Student: The target is an HPr family phosphocarrier protein from Caproiciproducens, possibly one domain of it: MVQVRVMDRNGLHARPASRIAGIALAHPGAVYLEKDGVRCNAKKVMEIMGFNFIYGDLVSVIAPGRSGDQVEKSIGSVIMSSEDH

The starting binder is this nanobody, numbered sequentially along the chain: QVQLQESGGGLVQAGGSLRLSCAASGIDFSSYNAAWYRQTPGKQRERIAIILIDGSAFYVDSVKGRFTISRDDAKNTMYLQMNSLIPEDTAVYYCNLWRWRNGKRSEFWGRGTQVTVSS

The predicted pose of the binder on its target:
Amino acid sequence: MVQVRVMDRNGLHARPASRIAGIALAHPGAVYLEKDGVRCNAKKVMEIMGFNFIYGDLVSVIAPGRSGDQVEKSIGSVIMSSEDH
Amino acid sequence: QVQLQESGGGLVQAGGSLRLSCAASGIDFSSYNAAWYRQTPGKQRERIAIILIDGSAFYVDSVKGRFTISRDDAKNTMYLQMNSLIPEDTAVYYCNLWRWRNGKRSEFWGRGTQVTVSS
């Protein structure tokens, strides 16, 4: 797994949520985002947005199995990215 | 004005059950994601259950299998059914609503209801 902080001041809103889901959907295995012991399916934009990931949150990216670490790093980079205002 | 009113708390013996309600007024509840939080004195408020606008529900491990979150959009109300209660469930329980719309997050909190579980 990879653990990163949300660096977008607007949190994981529609744009980063859609980018995360796109990366997750390209991966054949399961992909999760976890905050405070509860995980959502990273392939589902509505779950990502519904979990209320906000600026500064510590988020775990979890993709079990083969090639999961590449997906974890790619999604982690999106989470750590800051969008323009 | 937006108001969230929790009810259904109280004193219950270990092993017992309670059902909490959160009635929302002044908003369109059906467009909000919802959650139950709880807080014990001296500790951070923790989110224990989430229900999304599509009805999907998520739980922390400590309440899985014992607690059930649900929503009734027609009544602007969400519920928390709490079964097999243990003294560690003693806390103030808060309802929380949020949504993302037009790039902005809206969030509301209730005032809380006390749940006390005696051994």
């Amino acid at each position: 797994m990879v653990q990163v902080r949300v660096m977008d001041r607007n949190g994981l809103h529609a744009r980063p949520a859609s980018r995360i889901a796109g990366i997750a959907l390209a991966h054949p295995g399961a992909v999760y985002l976890e905050k405070d012991g509860v995980r959502c399916n990273a392939k589902k934009v509505m779950e990502i947005m519904g979990f209320n990931f906000i600026y500064g949150d510590l988020v775990s990216v979890i993709a079990p199995g083969r090639s999961g670490d590449q997906v974890e790093k790619s999604i982690g980079s999106v989470i750590m990215s800051s969008e323009d205002h | 004005q937006v108001q969230l009113q929790e009810s259904g708390g109280g004193l219950v013996q270990a092993g017992g059950s309670l059902r909490l309600s959160c009635a929302a007024s002044g908003i369109d509840f059906s467009s909000y994601n919802a959650a139950w939080y709880r807080q014990t004195p001296g500790k951070q408020r923790e989110r224990i259950a989430i229900i999304l606008i599509d009805g999907s529900a998520f739980y922390v491990d400590s309440v899985k299998g014992r607690f059930t979150i649900s929503r009734d959009d027609a009544k602007n109300t969400m519920y928390l059914q709490m079964n097999s209660l243990i003294p560690e469930d003693t806390a103030v329980y808060y309802c929380n609503l949020w949504r993302w719309r037009n790039g902005k997050r809206s969030e509301f909190w209730g005032r809380g209801t006390q749940v006390t579980v005696s051994s």

Where do they meet?

Tutor: The site centres on the target's helical residues Met46, Glu47, Met49, Gly50 and Phe51. Around them lie strand residues such as Lys35 and Val38, and loop residues including Asn10, Leu12, His13, Asn52 and Ile54. Every structure and binding effect here comes from a prediction model's assessment of the interface, not from measurement.

Student: What does p.Trp100Tyr do in the binder's CDR3?

Tutor: Computed binding is essentially unchanged, so the starting design remains the running best. Trp100 rests against the target's Asn10, His13 and Met49. Tyrosine keeps the His13 and Met49 packing and hydrogen-bonds to the Asn10 backbone, suggesting that another aromatic ring can do the job.

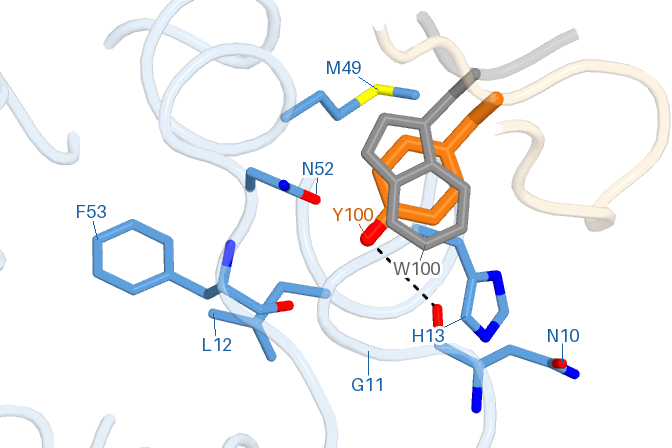
The p.Trp100Tyr edit near target Asn10, His13 and Met49, with the old side chain gray, the new one orange and target residues blue. Each close-up shows one of several predicted models, with close polar atoms joined by dashes; only those that persist from model to model count as bonds in the text.

Student: And p.Trp100Ser?

Tutor: That design is inferior by the score and is set aside. Serine makes no lasting contact with the target, probably because it is too short to reach the surface the ring covers.

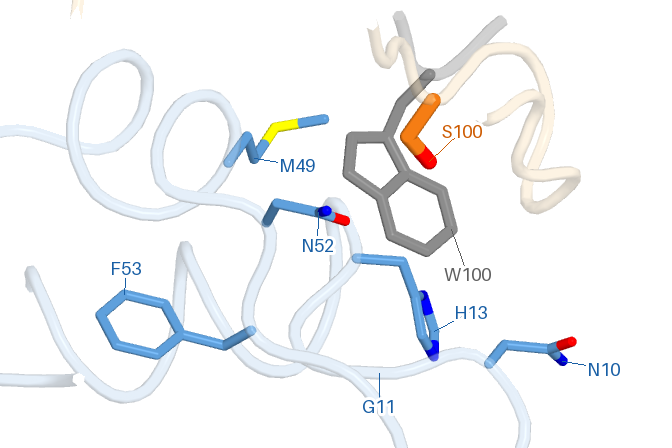
The p.Trp100Ser edit with target Asn10, His13 and Met49.

Student: What about p.Trp98Ser, in the same loop?

Tutor: Computed binding drops sharply. Trp98 lies against the target's Gly50, Phe51 and Asn52 and hydrogen-bonds to the Gly50 backbone. With serine, the model cannot place the binder reliably. Glycine leaves the backbone exposed to a broad ring, so Trp98 may well be an anchor.

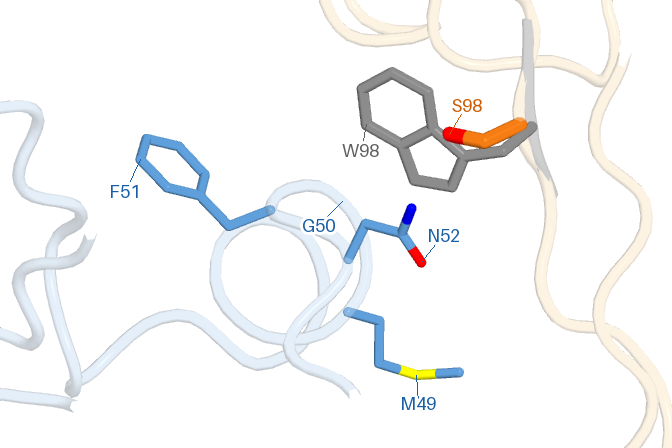
The p.Trp98Ser variant laid onto the earlier design's pose, near target Gly50, Phe51 and Asn52.

Student: How does p.Arg105Tyr fare, further along CDR3?

Tutor: By the score it is far inferior. Arg105 packs against the target's Ile54, whereas tyrosine yields no trustworthy arrangement of the complex. A rigid ring may be unable to settle where a flexible chain does.

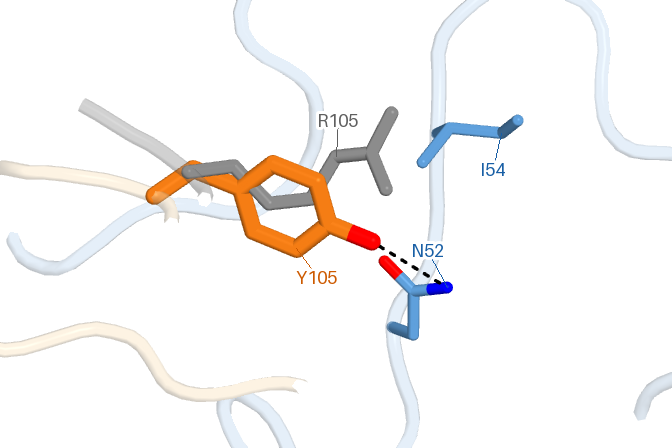
The p.Arg105Tyr edit beside target Asn52 and Ile54.

Student: What happens with p.Gly103Gln, also in CDR3?

Tutor: Computed binding goes up, and this becomes the running best. Gly103 has no stable contact, but glutamine hydrogen-bonds to the target's Asn10 and packs against Asn10 and His13. Its amide can both donate and accept hydrogen bonds, which plausibly suits this polar loop.

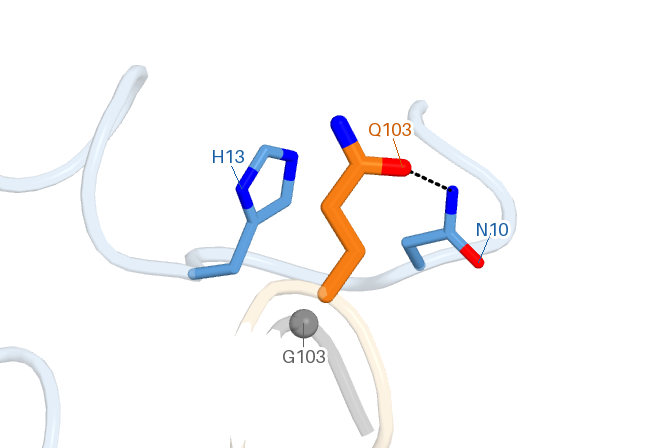
The p.Gly103Gln edit with target Asn10 and His13.

Student: With Gln103 in place, what does p.Ile50Val do in CDR2?

Tutor: It lowers computed binding and is not kept. Ile50 packs against the target's Phe51, while valine, a carbon shorter, only grazes Gly50 and Phe51. The binder's framework Arg47 picks up packing on Phe51, but apparently that does not make up for the looser fit.

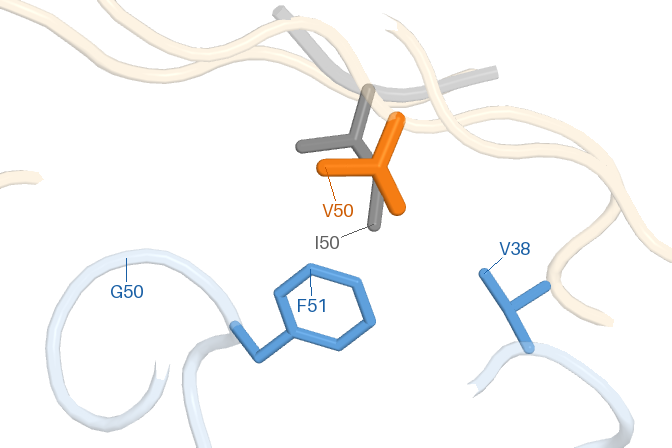
The p.Ile50Val edit near target Val38, Gly50 and Phe51.

Student: And p.Arg105Val?

Tutor: Computed binding falls a long way. Arginine's contact with the target's Ile54 gives way to a complex the model cannot position with confidence. Valine is hydrophobic like Ile54, so hydrophobicity alone seems insufficient.

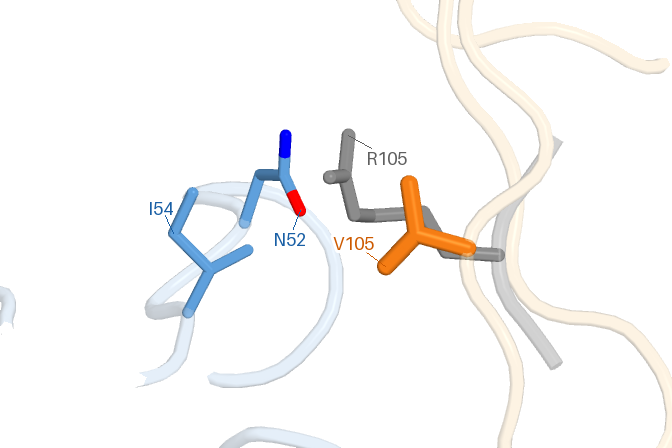
The p.Arg105Val edit beside target Asn52 and Ile54.

Student: What about p.Arg105Gln?

Tutor: This design is inferior by the score, so arginine stays. Glutamine hydrogen-bonds to the target's Asn52 but loses the Ile54 packing. Its loss is milder than with tyrosine or valine, which suggests a preference for a long, flexible chain with a polar tip.

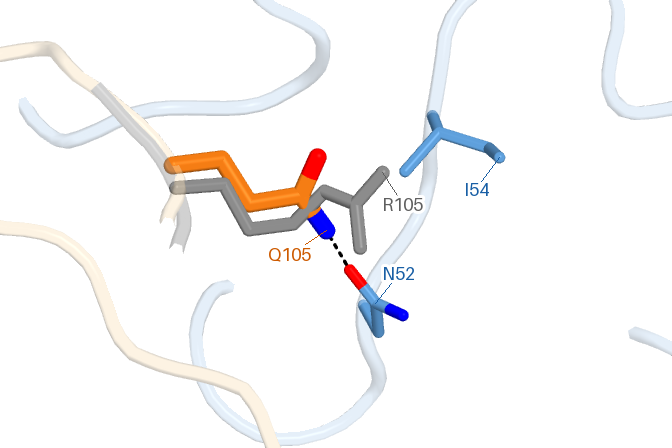
The p.Arg105Gln edit with target Asn52 and Ile54.

Student: How does p.Phe58Arg turn out in CDR2?

Tutor: Computed binding goes down steeply. In the running best, Phe58 packs against the target's Glu47 and Phe51. Arginine forms a salt bridge with Glu47 and lies against Val38 and Phe51, while the binder's Gln103 loses its packing on His13. The charge pair looks attractive, yet seemingly cannot replace the ring.

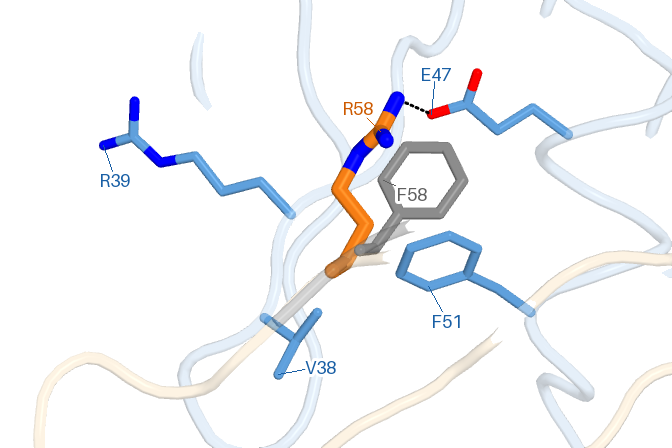
The p.Phe58Arg edit among target Val38, Glu47 and Phe51.

Student: And p.Phe58Ile?

Tutor: It is much inferior to the running best by the score. Where phenylalanine covers the target's Glu47 and Phe51, isoleucine leaves the binder's placement uncertain. Both are nonpolar, so the flat aromatic shape probably matters.

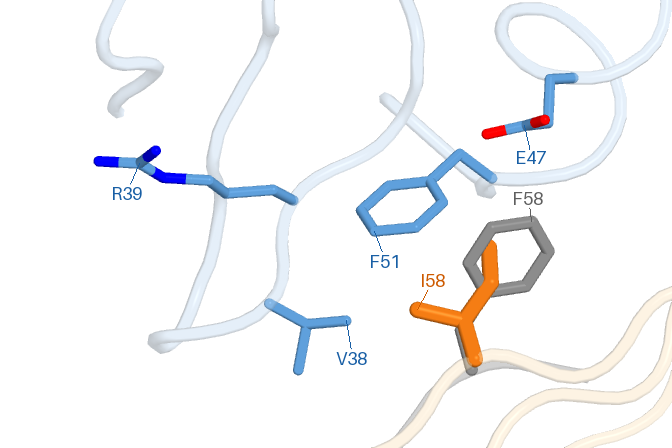
The p.Phe58Ile edit near target Val38, Glu47 and Phe51.

Student: Back in CDR3, what does p.Trp100Thr do?

Tutor: It brings a large fall in computed binding. Trp100 now packs on the target's Asn10, Gly11, His13 and Met49 and hydrogen-bonds to the Met49 backbone. Threonine gives no dependable complex. Alongside the serine and tyrosine designs, this points to a need for a large ring.

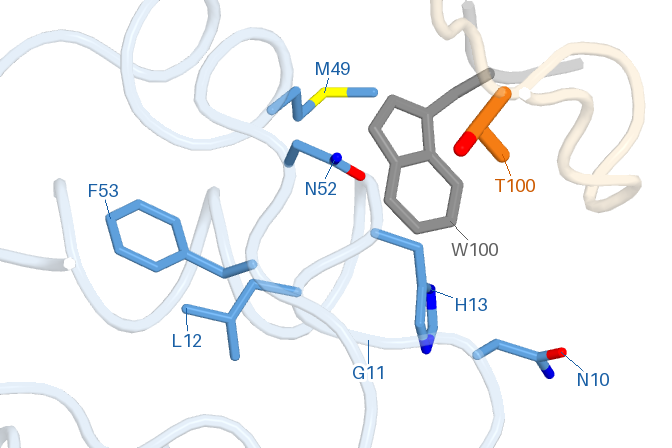
The p.Trp100Thr edit with target Asn10, Gly11, His13 and Met49.

Student: What about p.Lys104Tyr, in the same loop?

Tutor: This is superior by the score and takes over as the running best. Neither lysine nor tyrosine touches the target consistently, though the binder's Trp100 gains packing on the target's Leu12. The loop may sit differently, but the contacts do not establish why the design improves.

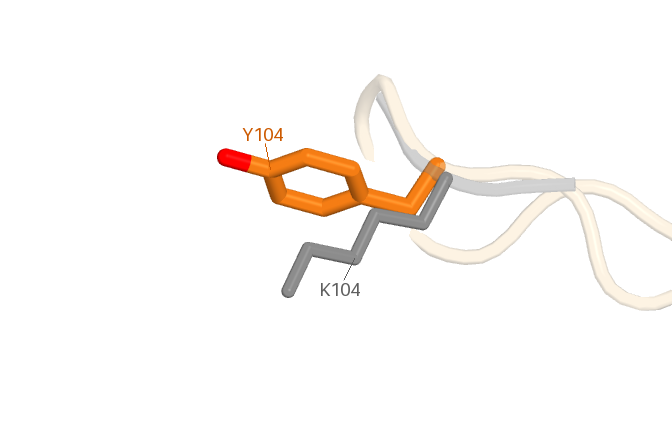
The p.Lys104Tyr edit, with no target residue close enough to be drawn.

Student: Carrying Gln103 and Tyr104, how does p.Ile53Leu fare in CDR2?

Tutor: Computed binding holds about level, and the running best keeps isoleucine. Ile53 packs on the target's Met46, which leucine merely brushes. Close packing here seems to count for little.

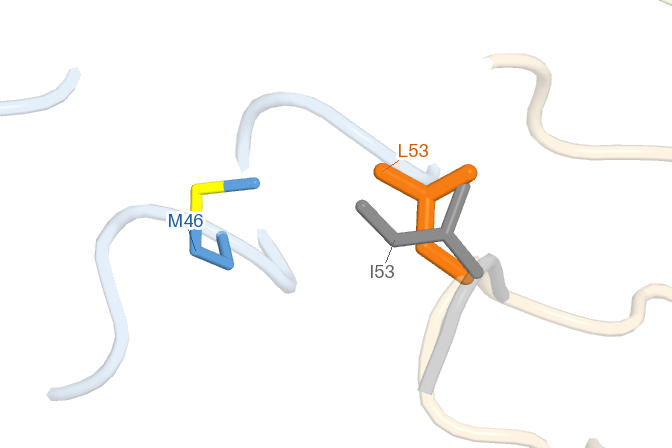
The p.Ile53Leu edit beside target Met46.

Student: And next door, p.Leu52Ile?

Tutor: Computed binding rises, making this the running best. Both side chains pack against the target's Glu47 and Gly50, so the contact changes lie elsewhere. The binder's Asn33, in CDR1, now packs on Gly50, and Gln103 regains packing on Asn10. The binder's Trp98 shifts its hydrogen bond from the backbone of Gly50 to that of Met49. Branching nearer the backbone may seat the binder a little differently against the helix.

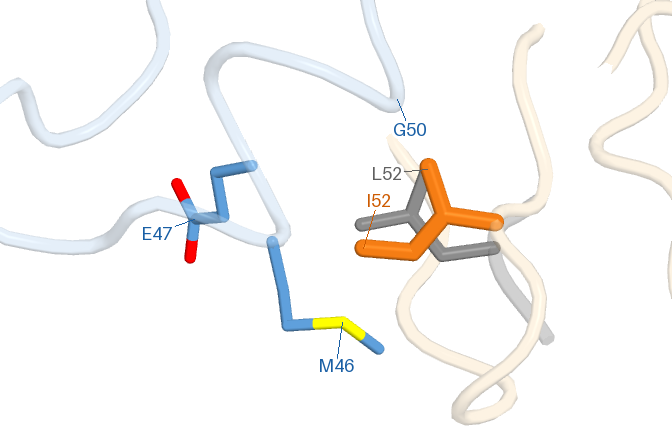
The p.Leu52Ile edit with target Met46, Glu47 and Gly50.

Student: With Ile52 added, what does p.Phe58Met do?

Tutor: The score puts it far below the running best. Methionine keeps contact with the target's Phe51 and reaches Cys40, but gives up Glu47, and the binder's Trp98 loses its hydrogen bond to Met49. As with arginine and isoleucine, the missing ring is a likely cause.

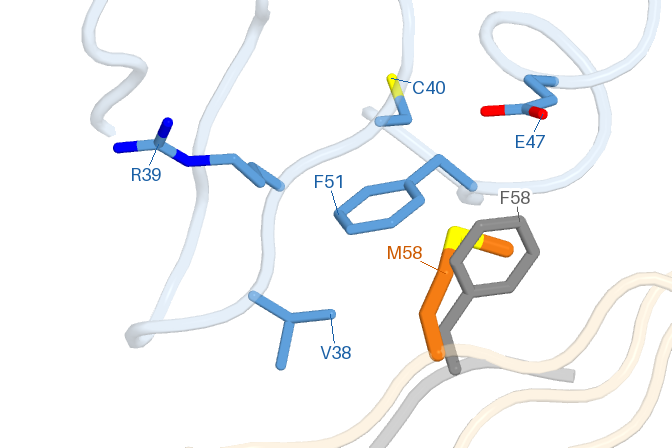
The p.Phe58Met edit near target Cys40, Glu47 and Phe51.

Student: And p.Ile50Glu?

Tutor: Computed binding goes down heavily. Ile50 sits against the target's Phe51, and with glutamate the model finds no convincing placement. Burying a negative charge beside a nonpolar ring is probably costly. Together with valine, this suggests the position needs both hydrophobicity and enough reach.

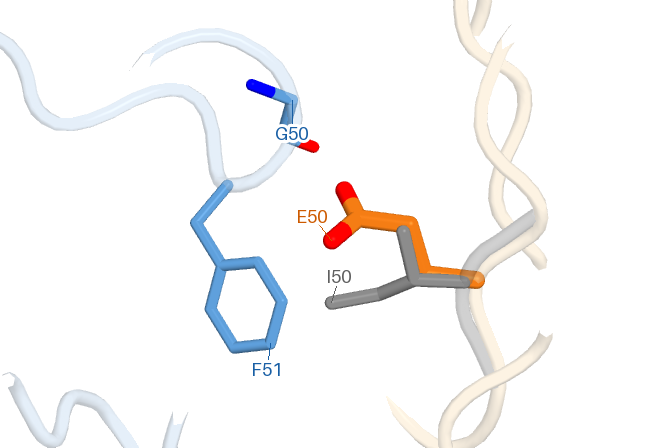
The p.Ile50Glu variant laid onto the earlier design's pose, near target Gly50 and Phe51.

Student: Which design is best overall?

Tutor: The one combining p.Gly103Gln, p.Lys104Tyr and p.Leu52Ile. Its computed binding is far above the starting design's, and its interface is predicted with confidence.

Its sequence is: QVQLQESGGGLVQAGGSLRLSCAASGIDFSSYNAAWYRQTPGKQRERIAIIIIDGSAFYVDSVKGRFTISRDDAKNTMYLQMNSLIPEDTAVYYCNLWRWRNQYRSEFWGRGTQVTVSS

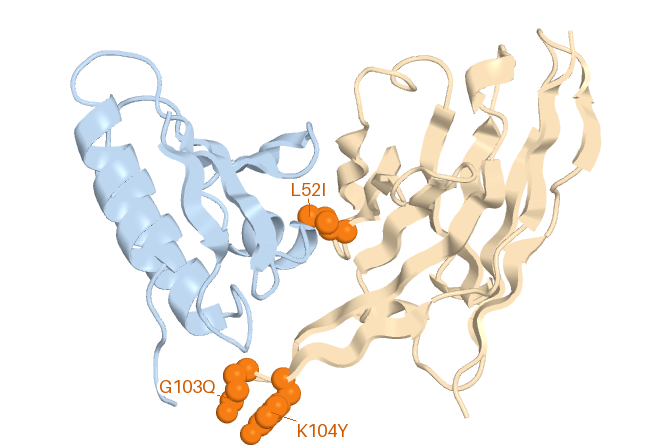
The whole final complex, with the target pale blue, the binder pale orange and side chains that differ from the start as orange spheres.

Student: So what does this target want from a binder?

Tutor: The predictions favor aromatic and aliphatic cover around the target's Gly50 and Phe51. On the binder, that means tryptophan at 98, phenylalanine at 58 and isoleucine at 50 and 52. Position 100 favors a large ring against the target's His13 and Met49, with tyrosine about equal to tryptophan where they are compared.

At the edges, the predictions favor glutamine at binder position 103, facing the target's Asn10 and His13, and arginine at 105, which in the final design packs on the target's Ile54 and hydrogen-bonds to Asn52. Tyrosine at 104 helps without a steady contact of its own, while 53 accepts isoleucine or leucine.

They argue against small side chains at binder positions 98 and 100, a shorter or acidic one at 50, and tyrosine, valine or glutamine at 105. They also argue against giving up the ring at 58, even for a salt bridge.